Reading a minibinder against a bacterial DUF4325 domain, one mutant at a time

The target is a DUF4325 domain-containing protein from Bacteria: MKEMKLFSLTTSFAENKDLARDLRINEIAPALKNGKDVILDFEGVQAVTQSFIHALLSGLFREQGAVVLDKIKFKNCNENVKKIIEIVVDYMQESIS

The starting design is a 63-residue minibinder: SNLKGFTKEDLIEFAKELIEEGEENGKDIEKLKEEFKELLKNDATPEELYKFVRKLMKEVFDQ

Predicted starting complex, target first:
């Protein structure tokens, strides 16, 4: 299991797409390939952008299949962060189909 | 009756964020911006706004 506390990298507003892409490529995707579950901990994160969430997760569903969502856990999300994750994940799942 | 989880106000804010990002990144979204104005003028439903937000995402996210 790999746990990532995003606040230490993003601070309270997670909007940096390059950071999200780097986290996906260098941390999230390798952990999933090694058979580990990934915990994305949003404690302290007050807001995220739709593009940050997209960059963080884009391509994982294509590369590893839709079941990858069973291996990624989203913890300590406030209501606004939950809504952004939901609408972007919905978009990405429909793009696979 | 109720679509899951998103108010009309949420979806309007999501669309505004996507439009702002599209403009900042030089995306060709002028037709979509006019469509957004028409949806607001016509008091679009949450379902219509949700579909529109997904259309924006397709243009803004690189698809």

On the target, the site is built mostly from helical residues. Q50, S51 and H54 lie on one side, with the loop residues V48 and T49 just before them, and a long stretch from K83 to S95 supplies the rest. Its middle is largely nonpolar (I84, I87, V88, Y91), while charges surround it: K17 and K83 are positive, E86, D90 and E94 negative. The binder meets this surface with helix 1, helix 3 and the loops at its two ends. Structures and binding effects alike are computed here; nothing was measured in a laboratory. Each mutant is compared with the reference, the best design so far, which at first is the starting design.

The first mutant combines R54→K and F61→N. In the reference, the binder's R54, on helix 3, forms a salt bridge with the target's E94, and F61, in the C-terminal loop, packs against Q50, S51, H54 and Y91. The pair is predicted to be strongly deleterious, so the reference stays. K54 keeps the salt bridge and also packs on Y91, whereas N61 hydrogen-bonds to Q50 and packs only on H54. The likelier cause is therefore the lost nonpolar packing at 61, though the two mutations are not separated.

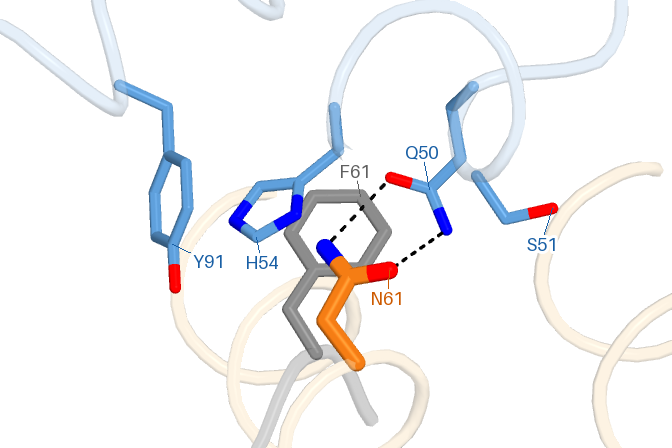
F61→N in close-up, with the old side chain gray, the new one orange and the target's Q50, S51, H54 and Y91 blue. Dashes in these pictures mark polar contacts in a single prediction; the text goes by what most predictions agree on, which may be fewer bonds.

Next come F61→Y and Q63→M, both in the C-terminal loop. F61 has the packing just described, and Q63 hydrogen-bonds to the target's Y91. Together they are predicted to weaken binding greatly, and the reference is unchanged. The model gives no dependable placement for this mutant, so its contacts cannot be read. Tyrosine adds a polar hydroxyl to a ring that sat in a packed spot, which may be part of the trouble; losing Q63 may be another.

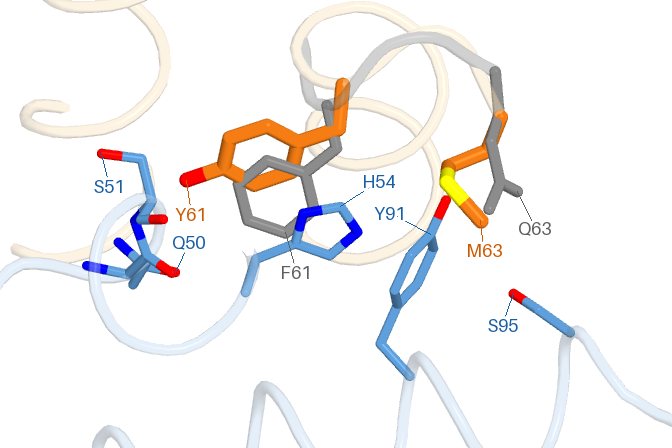
F61→Y and Q63→M laid onto the earlier design's pose, with the target's Q50, S51, H54, Y91 and S95.

At the other end of the binder, G5→W and F6→Q change the loop before helix 1. G5 only grazes the target's K83, while F6 packs on K83, E86 and I87. This mutant is expected to hurt binding badly, and it is not carried forward. Again no reliable pose emerges. Glutamine is polar where phenylalanine offered a nonpolar ring, and tryptophan is far bulkier than glycine; either could be responsible.

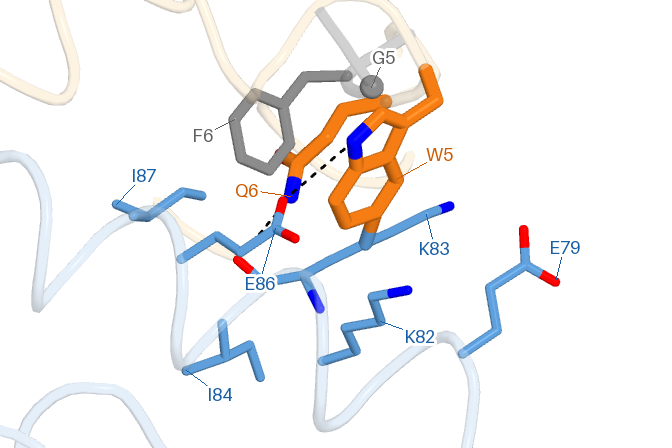
G5→W and F6→Q in close-up, near the target's E79, K82, K83, I84, E86 and I87.

F14→I and Q63→F follow. F14 sits on helix 1, packs on the target's Q50, K83, I84 and I87, and hydrogen-bonds to Q50 through its own backbone. The prediction is a large loss of binding, so the reference holds. I14 still packs on I84 and I87 but loses Q50 and K83, and F63 finds no steady contact in place of the hydrogen bond Q63 made to Y91. Isoleucine is nonpolar but has no ring, so it probably covers less of this surface.

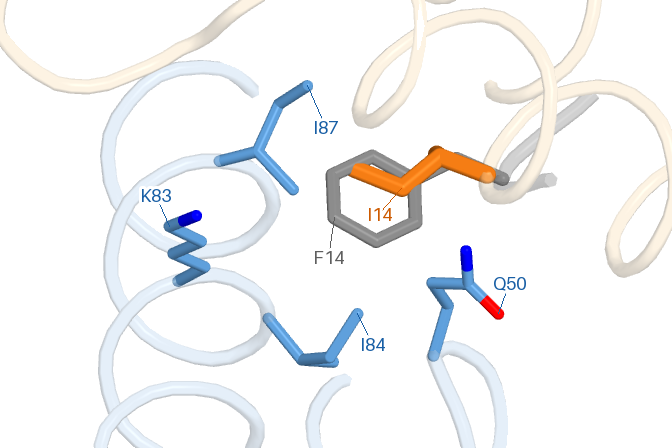
F14→I in close-up, with the target's Q50, K83, I84 and I87.

The same position is tested again with F14→H, now alongside N25→W. N25, farther along helix 1, lies near the target's K17 without a firm contact. This mutant is predicted to be neutral and is not adopted. H14 packs on K83, I84 and I87 and hydrogen-bonds to Q50, while W25 packs on K17. Histidine is also aromatic, which may be why it copes here, although W25 or the new salt bridges from the binder's K4 to D90 and E94 could be compensating for a loss.

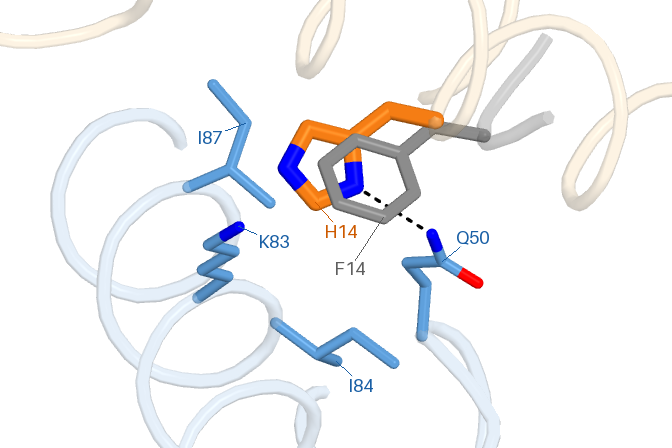
F14→H in close-up, with the target's Q50, K83, I84 and I87.

E17→D is a single mutation, so its effect can be read directly. On helix 1, E17 packs on the target's T49 and Q50 and hydrogen-bonds to both the side chain and the backbone of Q50. Shortening it is predicted to make essentially no difference, and the reference remains. D17 hardly reaches Q50, as expected of a shorter side chain. Nearby, E21 gives up its salt bridge with K17 but gains a hydrogen bond to the backbone of Q50, which may offset the loss.

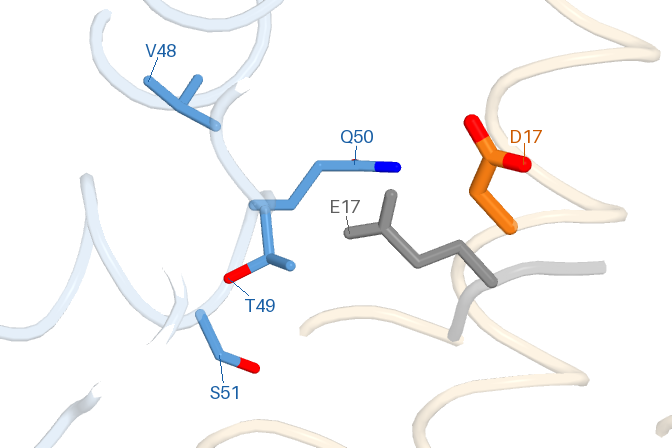
E17→D in close-up, with the target's V48, T49, Q50 and S51.

Now E17→Q is paired with M57→K. M57, on helix 3, packs on the target's Q50, I87, V88 and Y91, in the nonpolar middle of the site. The double mutant is predicted to be strongly deleterious and is set aside. With no trustworthy pose, the contacts are silent. A charged lysine among nonpolar neighbors is a plausible cause, but this mutant alone cannot clear E17→Q.

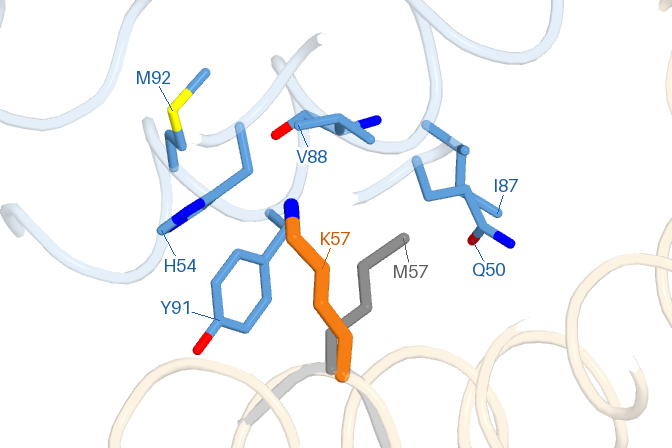
M57→K laid onto the earlier design's pose, with the target's Q50, H54, I87, V88, Y91 and M92.

K58→V and F61→H come together. K58, on helix 3, packs on the target's Y91, next to the contacts of F61. Binding is expected to suffer severely, so nothing changes in the reference. The modelled complex is too uncertain to show where V58 or H61 would go. Histidine keeps an aromatic ring but is smaller and more polar than phenylalanine, which may suit this packed spot poorly; the share owed to K58→V is unknown.

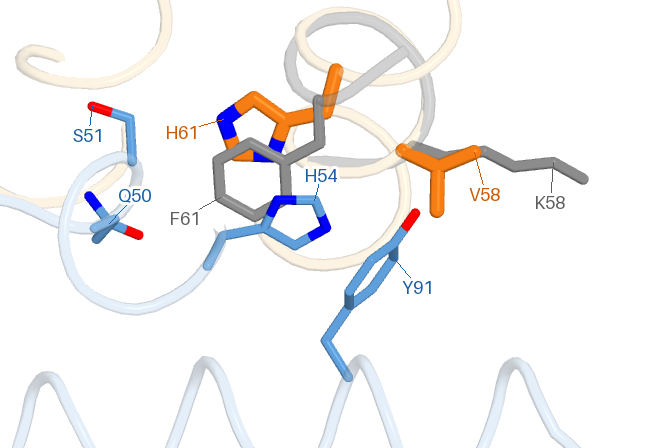
K58→V and F61→H laid onto the earlier design's pose, with the target's Q50, S51, H54 and Y91.

L18→F and M57→Q place one change on each of the two helices. L18 packs on the target's Q50, and M57 has the broad nonpolar contacts already described. The pair is predicted to weaken binding by a large margin, leaving the reference in place. No settled interface is available to compare. Glutamine is polar, so it may fit poorly beside I87 and V88, but the larger ring at 18 could also be at fault.

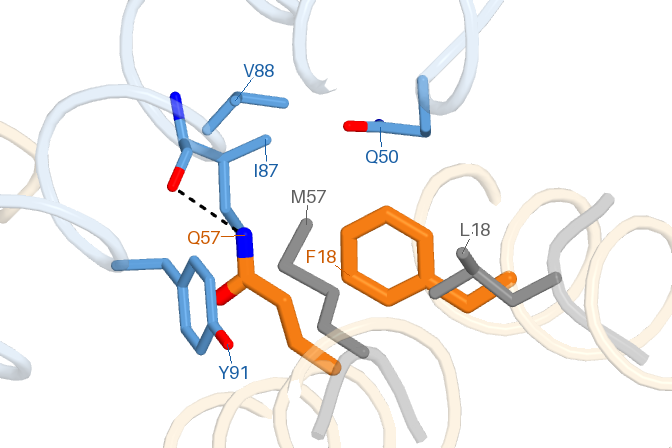
L18→F and M57→Q in close-up, with the target's Q50, I87, V88 and Y91.

F14→R is combined with V53→A. V53, on helix 3, makes only slight contact with the target's Q50 and I87. The predicted effect is strongly deleterious, and the reference survives. The pose is unreliable here as well. Arginine brings a positive charge close to the target's K83, and like charges repel, which is a reasonable suspicion for the loss.

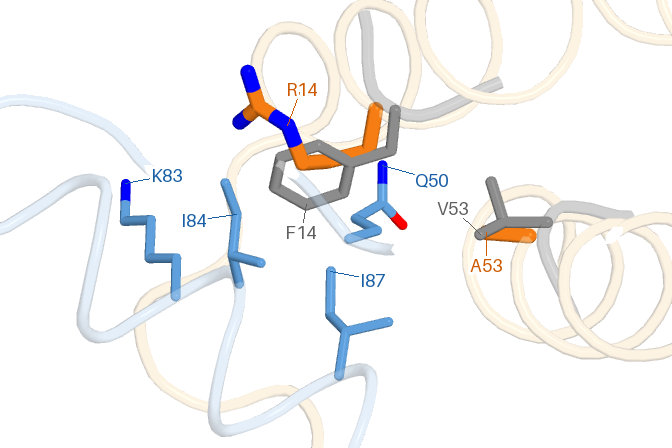
F14→R and V53→A in close-up, with the target's Q50, K83, I84 and I87.

F6→W and F61→M alter both terminal loops at once, each swapping one nonpolar side chain for another. The outcome is again a large predicted loss, and the reference stands. The model commits to no clear arrangement. Nonpolar character alone evidently does not rescue the pair; size or shape may matter, but which mutation does the harm cannot be told.

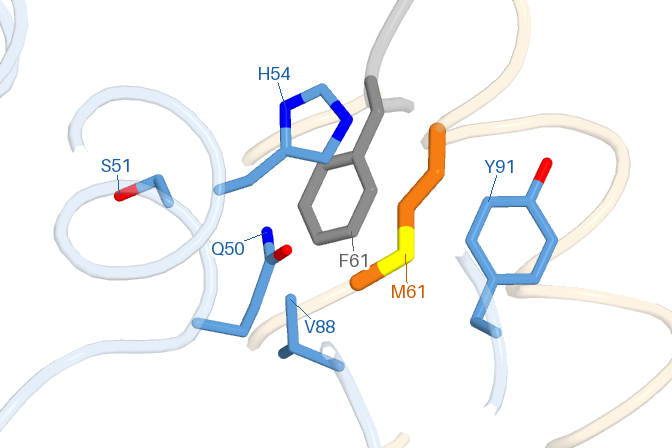
F61→M in close-up, with the target's Q50, S51, H54, V88 and Y91.

F14→L and F61→N revisit two positions together. This mutant is expected to hurt binding greatly and is not kept. L14 packs on I84 and I87 only, without F14's contacts to Q50 and K83. N61 hydrogen-bonds to Q50 and packs on H54 and Y91, but no longer on S51. Both replacements lack an aromatic ring, and reduced packing at the two sites probably adds up.

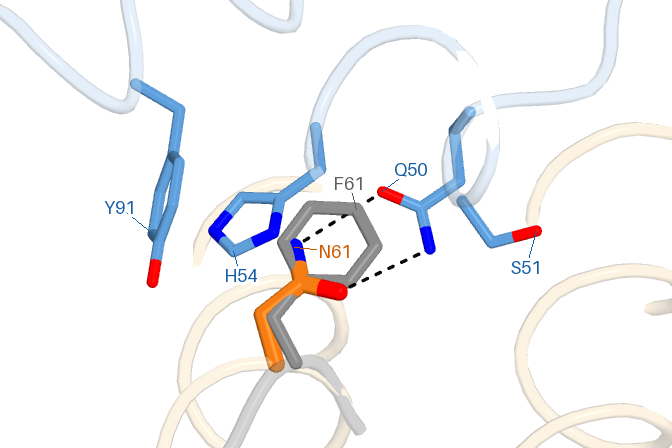
F61→N in close-up, with the target's Q50, S51, H54 and Y91.

K51→R is another single mutation, on helix 3, at a residue with no steady contact to the target. It is predicted to be beneficial, and this mutant becomes the reference. R51 does not touch the target either, and the positive charge is conserved. The one new contact is elsewhere, a salt bridge between the binder's K4 and the target's D90, and nothing in the contacts shows how position 51 would bring it about.

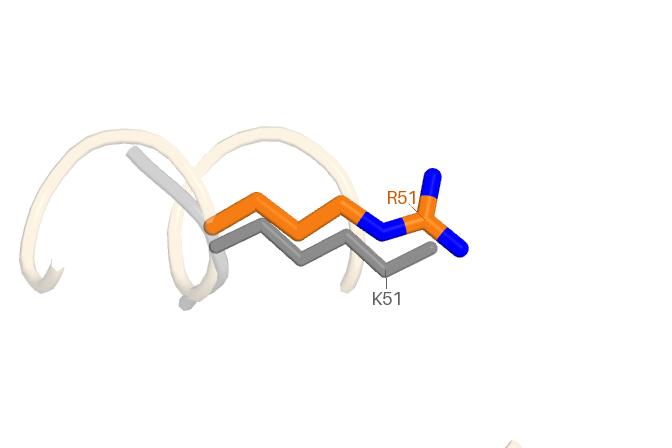
K51→R in close-up, with no target residue near enough to be drawn.

On that new reference, E13→F and E17→Q are made together on helix 1. E13 has no steady contact, and E17 still packs on T49 and Q50 and hydrogen-bonds to Q50. The pair is predicted to strengthen binding, and it is carried forward. F13 just brushes I84. Q17 hydrogen-bonds to the side chain of Q50 and to the backbones of V48 and Q50, and E21 adds contacts with T49 while losing its salt bridge with K17. Glutamine, uncharged and able to hydrogen-bond, seems to suit this polar edge, though E13→F may contribute.

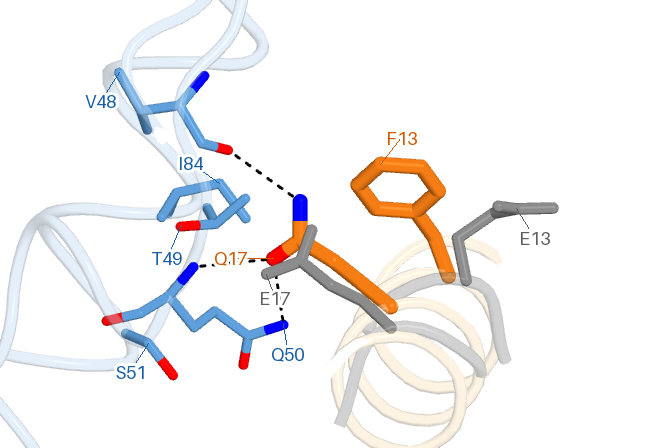
E13→F and E17→Q in close-up, with the target's V48, T49, Q50, S51 and I84.

E21→L and K58→I each replace a charged residue with a nonpolar one. In the current reference, E21 packs on T49 and S51 and hydrogen-bonds to both, as well as to the backbones of Q50 and S51; K58 now only skims Y91. The result is predicted to be strongly deleterious, so the reference stays. L21 packs on S51 alone, and I58 skims Y91 much as before. Leucine's side chain cannot hydrogen-bond, which likely accounts for much of the loss.

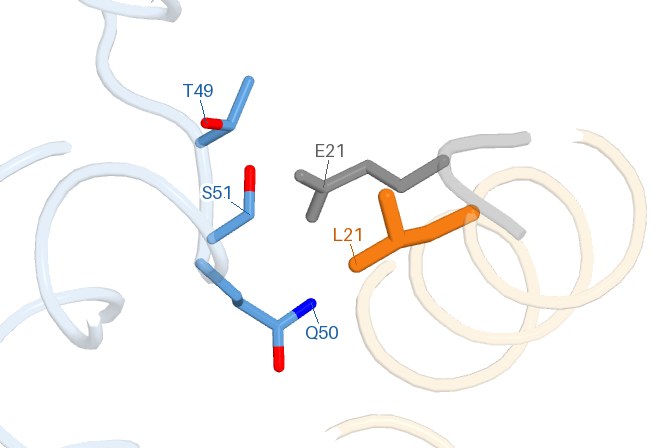
E21→L in close-up, with the target's T49, Q50 and S51.

L3→V and K58→H make up the next mutant. L3, in the N-terminal loop, has no steady contact, and K58 lies lightly against Y91. Together they are predicted to be beneficial, and the mutant becomes the reference. V3 still touches nothing firmly, and H58 touches Y91 no more than K58 did. The gains appear elsewhere: Y50 packs on D90, and the binder's D62 forms a salt bridge with the target's K17. The contacts do not show which mutation is responsible.

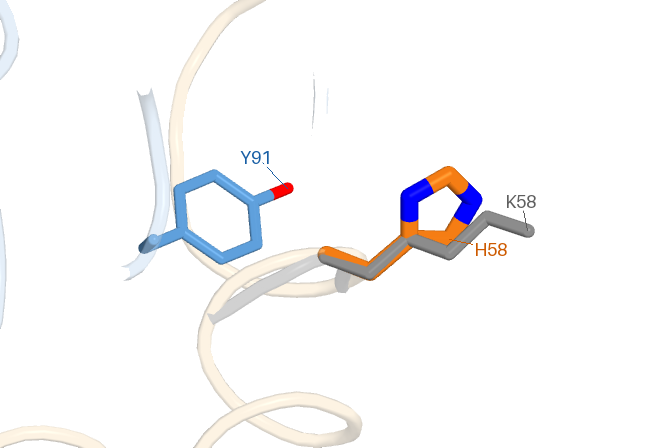
K58→H in close-up, with the target's Y91.

This last reference is the best design overall, carrying L3→V, E13→F, E17→Q, K51→R and K58→H, and it is predicted to bind far better than the starting design: SNVKGFTKEDLIFFAKQLIEEGEENGKDIEKLKEEFKELLKNDATPEELYRFVRKLMHEVFDQ

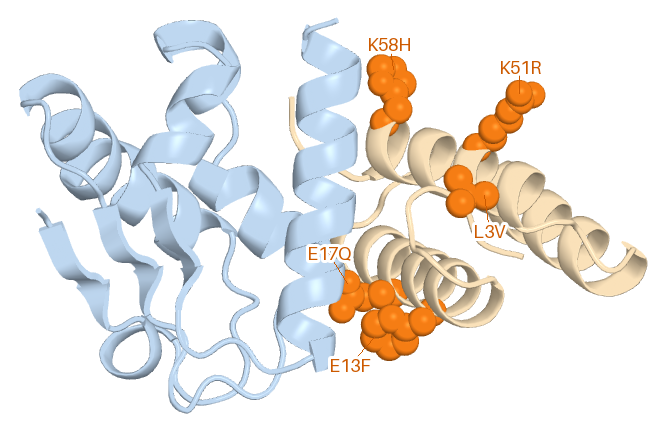
The whole final complex, with the target pale blue, the binder pale orange and the side chains that differ from the start as orange spheres.

What the predictions favor is a nonpolar core edged with well-placed polar groups. F14 and F61 anchor that core. At 14, isoleucine, leucine and arginine all appear in losing pairs, while histidine appears in a neutral one, so an aromatic side chain looks safest. At 61, asparagine, tyrosine, histidine and methionine all accompany large losses, which favors keeping phenylalanine, though never in isolation. F6 and M57 also look best left nonpolar, with the same doubt: tryptophan at 6 fared no better than glutamine, but it came with F61→M. Lysine at 57 is the more suspect half of its pair, since E17→Q later appears in a winning one.

Around the core, position 17 tolerates aspartate and seems to welcome glutamine, while E21 should keep a side chain that can hydrogen-bond near T49, Q50 and S51. Positive residues such as K4 and R54 suit the target's acidic D90 and E94, and negative ones such as D10 and D62 suit K83 and K17. At 58, histidine sits in a winning pair and valine and isoleucine in losing ones, a mild hint to stay polar. The main things to avoid are polar or charged replacements in the nonpolar core, and nonpolar ones where the target offers hydrogen bonds. Finally, K51→R shows that a residue without direct contact can still be predicted to help, for reasons the contacts leave open.